# Designing a minibinder for a CheY-like receiver domain

The starting design is a 63-residue minibinder that lies against its target mainly through its first helix. The target is a CheY-like response regulator receiver domain from Desulfatibacillum.

Starting design: SRLRRRLRFLILAILELLPQFRYFFAKGGADEDDIEEFLKQFSKYRKAIIKALKELIKEARKQ

Target: MALEWTVLIVDDEGPIRSSLSDFLEDDGFITIQADSAEEGLSVVKNNPEINAAVVDIRLPGEDGNAFILQAHAIRPDMKFIIYTGSTDYSLPASVRKAGVDPAQVLHKPLQDIATLTAAIRRALGETD

This is the structural model for those sequences.
């Protein structure tokens, strides 16, 4: 039996968030959705089963960097994949210290959605 | 099916492209090159969607 990971999706564009949820569930993940950094943090606090989050940087209110830093403080073992449309995004030193390495930064649109699945599984420590 | 998954992915890519274009306009810096690049990307995904739909129709007719 493959492990069934729970992944939080933080993205303010409803159709994008819903489509990502569908793709990840097809690939064997359980998903939870949030439409803002603030909602995402509430979800992290209330759902200890969350193993990873897929996070868009450009969010209304607080941005995805702020979400990652605060979620990491609450749950240091949570993994993060940045999935962003910001073509000029530079990974801040503070976010890197929270355990996000450059390989965990993906840019919209991907050439293949399997890239996202693979990045999540790698961050969670699955063998190749 | 792989074709249906491919079509869903192409639709997602279009949905992701539009907010990026709005962001460039909100920044106040979109120029002719930015507009041409957006249209080029949009056309690419439009062509790929049409191709995927034609393949799905061919698949359905094999029954």
């Amino acid at each position: 039996m493959a492990l069934e990971w729970t992944v939080l999706i933080v993205d303010d564009e409803g159709p994008i968030r819903s489509s990502l949820s569908d793709f990840l569930e097809d690939d064997g993940f359980i998903t939870i959705q949030a439409d803002s950094a603030e909602e995402g943090l509430s979800v992290v606090k209330n759902n200890p089963e969350i193993n990873a989050a897929v996070v868009d940087i450009r969010l209304p209110g607080e941005d995805g960097n702020a979400f990652i830093l605060q979620a990491h403080a609450i749950r240091p073992d949570m993994k993060f994949i940045i999935y962003t449309g910001s073509t000029d995004y530079s990974l801040p030193a503070s976010v890197r210290k929270a355990g996000v390495d450059p390989a965990q930064v993906l840019h919209k649109p991907l050439q293949d959605i399997a890239t996202l699945t693979a990045a999540i599984r790698r961050a969670l420590g699955e063998t190749d | 099916s792989r074709l249906r998954r491919r079509l869903r992915f192409l639709i997602l890519a279009i949905l992701e492209l539009l907010p990026q274009f709005r962001y460039f306009f909100a920044k106040g810096g979109a120029d002719e090159d930015d507009i041409e690049e957006f249209l080029k990307q949009f056309s690419k995904y439009r062509k790929a969607i049409i191709k995927a739909l034609k393949e799905l129709i061919k698949e359905a007719r094999k029954q």

Binder R5 and R8 rest on target F23 and form salt bridges with target D27 and D26, respectively. Binder F9 lies along target L110 to I113, L12 meets target I16 and F23, and E16 sits against target I16, Y83 and K108. Farther along, binder R22 pairs with target E13, while Y45 on the second helix touches target P109. All structures here, and all effects on binding, come from computation rather than measurement. Each mutant is compared with the baseline, the best design so far.

1. Q: What does R5->H/R8->I do to the starting design? A: Predicted affinity falls sharply, and the binder cannot be placed reliably. Both arginines lay on target F23 and reached neighbouring aspartates. Isoleucine is uncharged and histidine mostly so, which makes the loss of those salt bridges a likely cause.

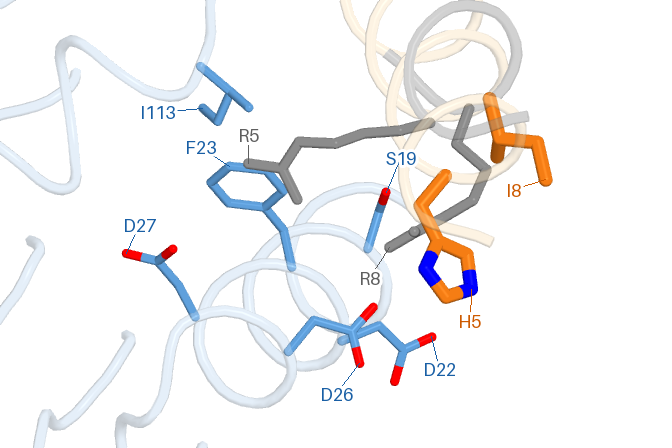
R5->H/R8->I near target F23, D26 and D27, with old side chains gray, new ones orange and target residues blue. Only one of the repeated predictions is pictured each time, with dashes for its possible hydrogen bonds; the text goes by what most predictions agree on, which may be fewer bonds.

2. Q: How does L12->F/L15->F/R22->Y fare? A: It ranks far worse, with no dependable bound structure. The leucines touched target I16, F23 and P15, and the arginine paired with target E13. Aromatic rings may crowd the helix face, and tyrosine cannot replace the positive charge, but these effects are not separated.

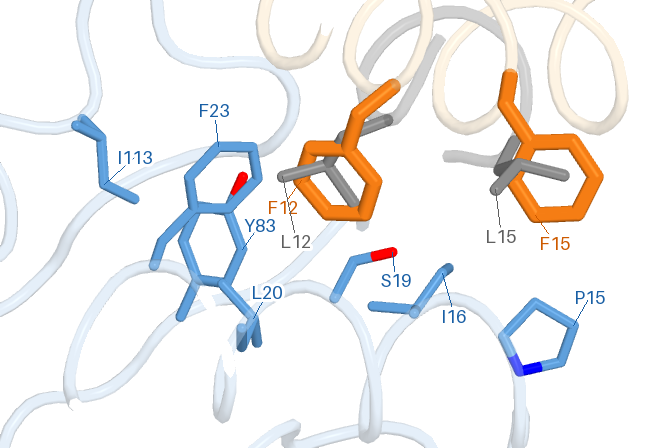
L12->F/L15->F near target P15, I16 and F23.

3. Q: What follows from R5->G/F9->Y/L12->A? A: Predicted binding is much weaker, and the binder's position becomes uncertain. Glycine and alanine strip away side chains that covered target F23, while tyrosine adds a hydroxyl to the ring that lay along target L110 to I113. Lost nonpolar packing probably contributes.

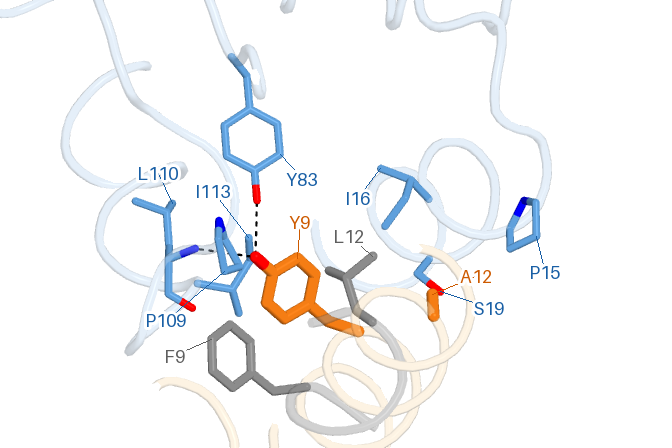
F9->Y/L12->A near target I16, L110 and I113.

4. Q: What is the effect of R8->K/A13->F/P19->A? A: Predicted affinity rises, and this mutant becomes the baseline. Lysine keeps the salt bridge to target D26, alanine still touches target E13, and phenylalanine extends the contact from target P109 to L110. Binder Q20 trades its hydrogen bond to the target K108 backbone for bonds to target R58 and the G85 backbone. Both the wider packing and this rearrangement may help.

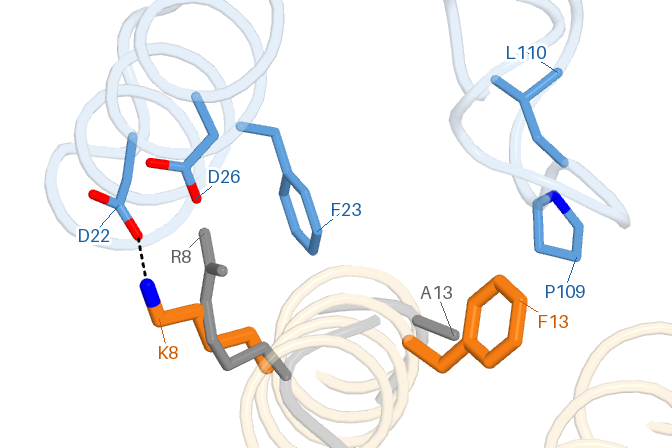
R8->K/A13->F near target F23, D26, P109 and L110.

5. Q: How does E16->K/A19->S compare with the new baseline? A: It is predicted to bind far worse, and no credible complex emerges. Binder E16 hydrogen-bonded to target Y83 beside K108, so a lysine there would plausibly be repelled. The part played by serine, where alanine touched target E13, is unknown.

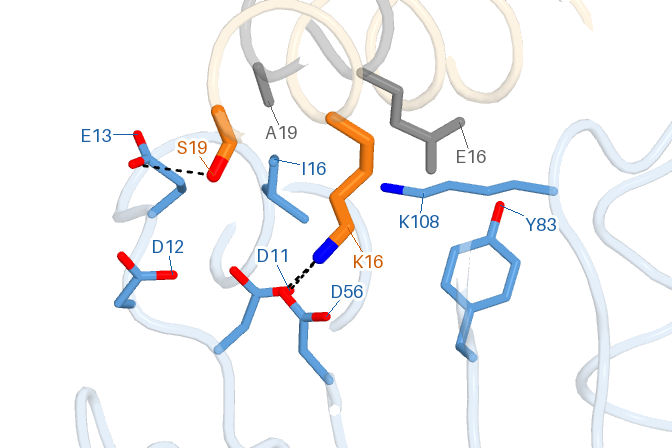
E16->K/A19->S near target E13, Y83 and K108.

6. Q: What happens with E16->Q/K51->Y? A: The modelled interaction gets much weaker, leaving the placement unresolved. Glutamine has nearly the shape of glutamate but no charge, and binder K51 only grazed target Q111. This suggests that negative charge near target K108 matters, although the tyrosine could share the blame.

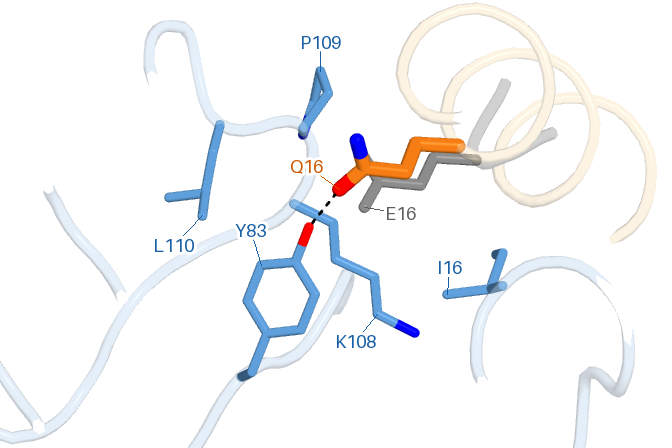
E16->Q near target I16, Y83 and K108.

7. Q: Where does E16->V/A19->T/A48->Q rank? A: It ranks worse. Valine sits against target I16, K108 and P109 but cannot hydrogen-bond to target Y83. Threonine adds contact with target I16, while glutamine loosens the contact that binder A48 had with target P109. The new packing apparently does not repay what is lost.

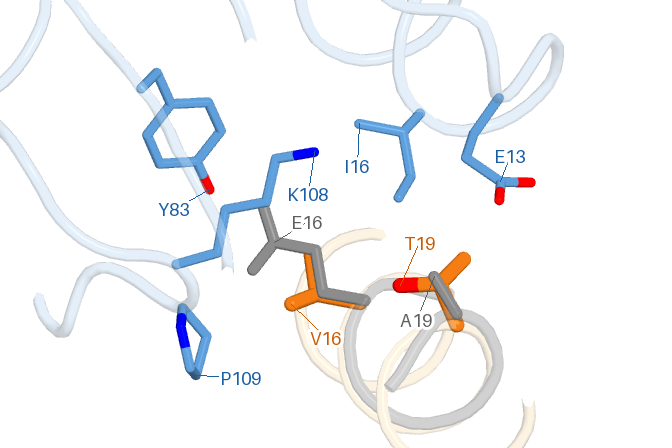
E16->V/A19->T near target E13, I16, Y83 and K108.

8. Q: What does R5->E/E37->P/Q41->M do? A: Predicted affinity falls. Reversing the charge at binder position 5 removes the salt bridge to target D27 and most of the contact with target F23. On the second helix, E37 hydrogen-bonded to target T87 and Q41 leaned on it, whereas neither replacement holds a steady contact. Any of these losses could matter.

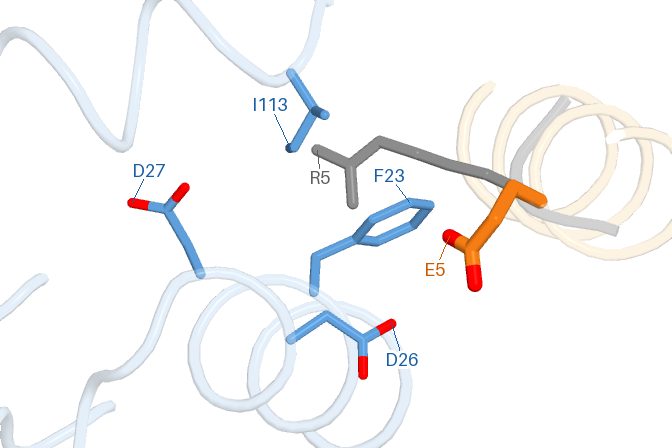
R5->E near target F23, D26 and D27.

9. Q: How does F9->L/R22->P/K44->W/Y45->M turn out? A: Predicted binding is far weaker, with no trustworthy arrangement. The binder gives up rings that met target F23 and I113 (F9) and target K108 and P109 (Y45), along with its salt bridge to target E13. Proline may also distort the first helix. Binder K44 had little contact to lose.

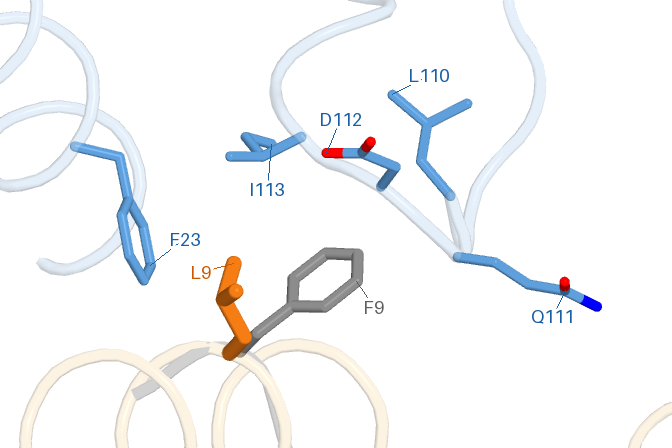
F9->L near target F23 and L110 to I113.

10. Q: What comes of K8->E/L12->F/F13->W/Y23->S? A: The mutant is predicted to bind worse. Phenylalanine reaches beyond target F23 to I16, S19, L20 and Y83, and tryptophan hydrogen-bonds to the target L110 backbone. However, glutamate puts a negative charge beside target D26, and serine loses contact with target R58. These costs seem to outweigh the extra packing.

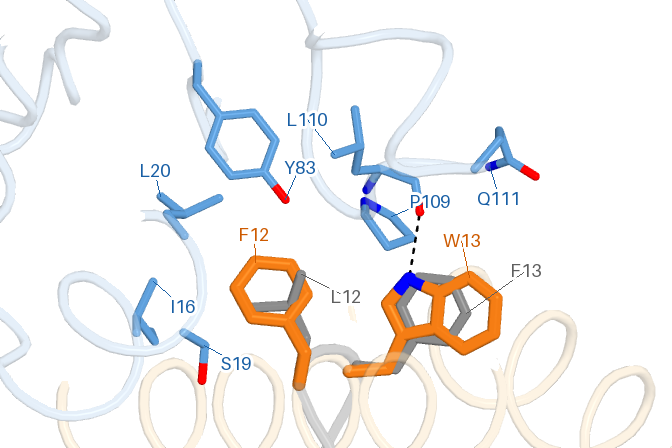
L12->F/F13->W near target I16, L20, Y83 and L110.

11. Q: What is predicted for F13->Y/E16->W/Y23->D/K44->F? A: It ranks far worse and cannot be positioned with confidence. Tryptophan puts a bulky ring where glutamate bonded to target Y83, and aspartate removes the ring that lay on target R58. Either could be responsible, as could the replacements near target P109.

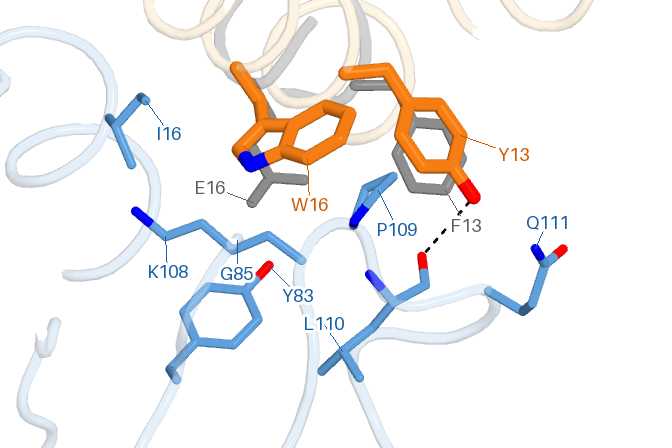
F13->Y/E16->W near target Y83, K108, P109 and L110.

12. Q: How does K8->M/F13->W/A19->S affect the complex? A: The modelled interaction gets weaker. Tryptophan hydrogen-bonds to the target L110 backbone and serine to target E13, but methionine loses the salt bridge to target D26 and only brushes target F23. Although binder R5 picks up target D26, the new bonds apparently fail to compensate.

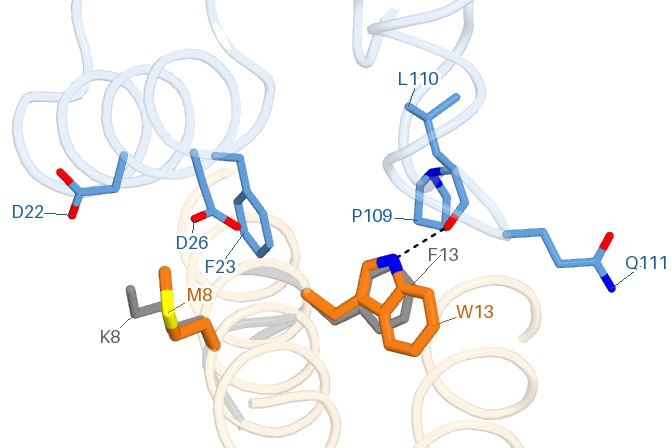
F13->W/K8->M near target F23, D26, L110 and Q111.

13. Q: What results from K8->V/L12->M/K44->M/K51->H? A: Predicted affinity falls. The methionines add packing on target S19, L20 and P109, and histidine stays at the fringe. Valine cannot pair with target D26, which passes to binder R5, and binder E16 loses packing against target Y83. Removing the positive charge at position 8 may again be costly.

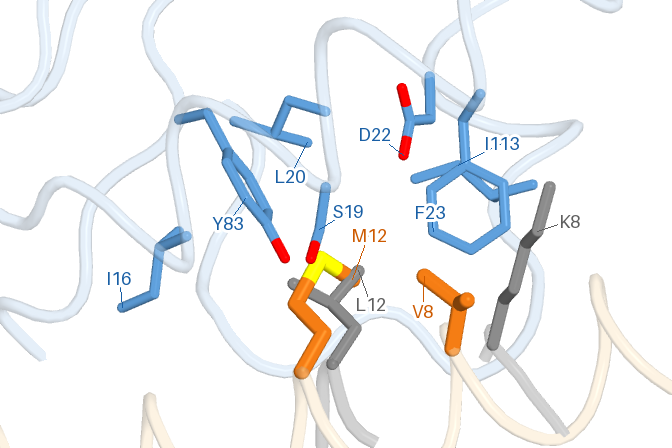
L12->M/K8->V near target S19, L20, D22 and F23.

14. Q: Where does R5->V/K8->R/L12->F/Y45->V stand? A: It ranks far worse, without a reliable bound model. Arginine at position 8 was compatible with the starting interface, so suspicion falls elsewhere. The valines remove the partner of target D27 and the ring against target K108 and P109, while phenylalanine adds bulk near target F23.

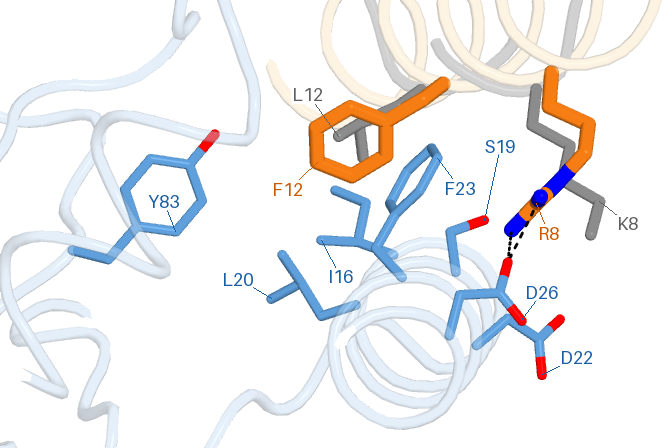
L12->F/K8->R near target I16, F23 and D26.

15. Q: What does E16->I/R22->H/Y23->D bring? A: Predicted binding is much weaker, and the docking is uncertain. The old side chains supplied a hydrogen bond to target Y83, a salt bridge to target E13 and packing on target R58. The replacements seem poorly suited to those roles.

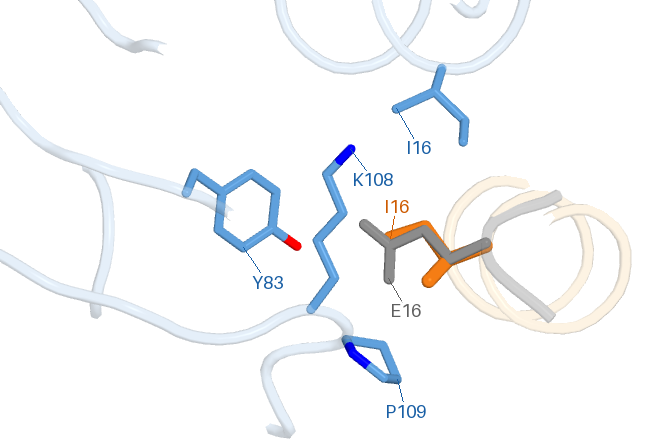
E16->I near target I16, Y83 and K108.

16. Q: How does L12->T/A19->R fare? A: Predicted affinity falls steeply, with no convincing placement. Threonine is shorter and more polar than the leucine that met target F23. Arginine might be expected to suit target E13, but it may be too large for alanine's place, with target R58 and K108 also nearby.

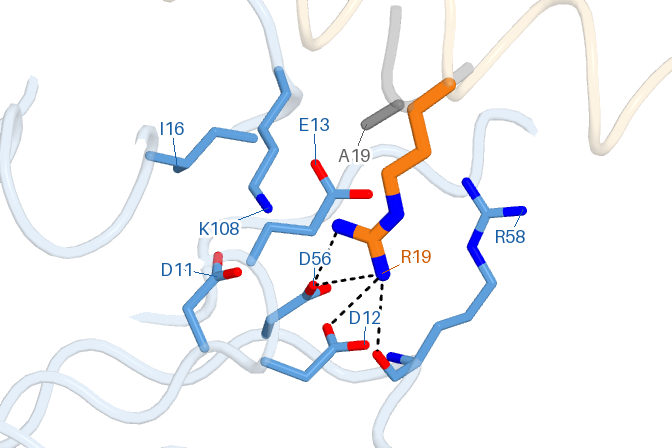
A19->R near target D11, E13, R58 and K108.

17. Q: What is the effect of G29->N/E55->K? A: The mutant is predicted to bind better, and both replacements join the baseline. Binder position 29 lies in the loop and 55 in the second helix. Neither touches the target steadily before or after, so the contacts do not explain the gain.

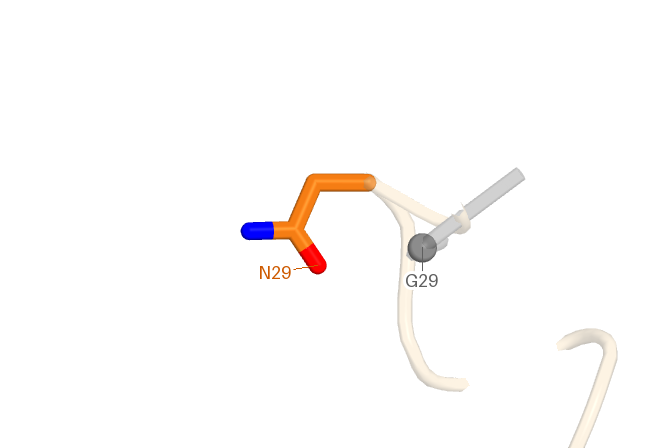
G29->N, with no target residue close enough to be drawn.

18. Q: How does L12->A/Y45->F compare with this baseline? A: The modelled interaction gets far weaker, and no bound position is dependable. Alanine probably cannot reach target F23 as leucine did. Phenylalanine keeps the ring that met target K108 and P109, though its missing hydroxyl could also count.

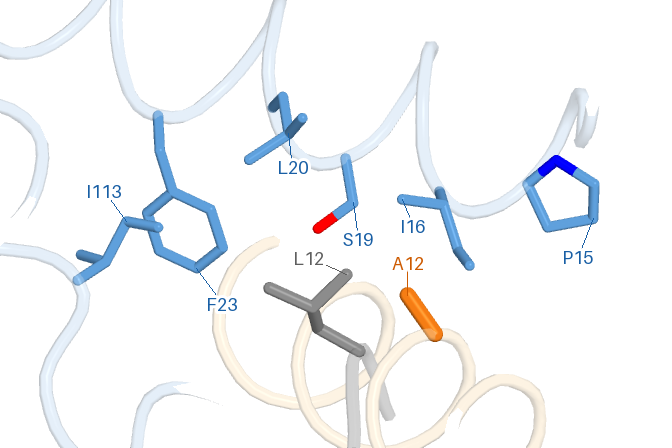
L12->A near target I16, L20 and F23.

19. Q: What happens with F13->L/Y23->R/E37->Q/K44->Q? A: Predicted affinity rises greatly, and these replacements are carried forward. Binder Q37 keeps the hydrogen bond to target T87, Q44 settles onto target P109, and K8 gains a salt bridge to target D22. Yet leucine only skims target P109 and L110, and arginine lies against target R58 despite their like charges. The contacts therefore explain the gain only partly, and no single replacement can be credited.

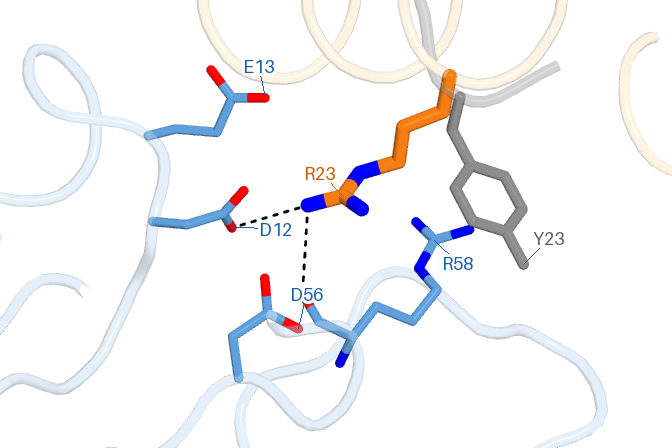
Y23->R near target D12, E13, D56 and R58.

The best design overall is mutant 19, which is predicted to bind far better than the start. Relative to the start, it carries R8->K/A13->L/P19->A/Y23->R/G29->N/E37->Q/K44->Q/E55->K.

Final design: SRLRRRLKFLILLILELLAQFRRFFAKGNADEDDIEQFLKQFSQYRKAIIKALKKLIKEARKQ

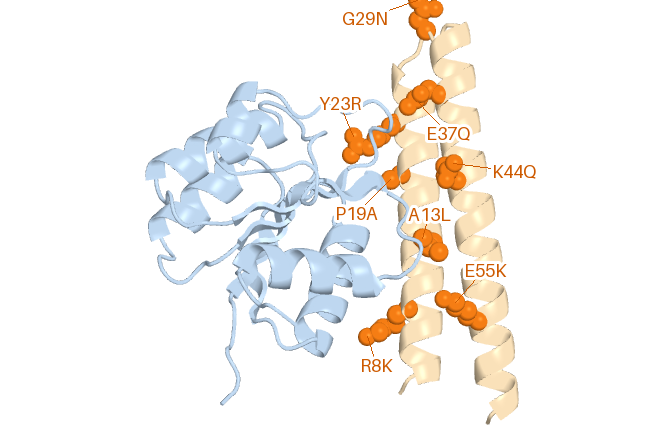
The final complex, with the target pale blue, the binder pale orange and side chains that differ from the start as orange spheres.

The predictions favor a first helix that combines nonpolar packing with well-placed charges, although every mutant changes several residues, so preferences at single positions are inferred. Binder positions 5 and 8 suit long, positive side chains that lie across target F23 and reach target D22, D26 and D27. Binder F9 and L12 supply nonpolar cover for target I16, F23 and the stretch from L110 to I113. Glutamate is favored at binder position 16, bonding to target Y83 beside K108. Beyond it, a small alanine at 19 and arginine at 22 meet target E13, and glutamine at 20 bonds to target R58. On the second helix, glutamines at 37, 41 and 44 and tyrosine at 45 engage target T87, K108 and P109.

The predictions disfavor mutants that remove the positive charge at binder positions 5, 8 or 22, replace binder F9, L12, E16 or Y45, or put a polar or bulky residue at position 19. Extra bulk is no dependable route to stronger predicted binding, since several mutants gain contacts and still rank worse when they also give up a salt bridge or hydrogen bond.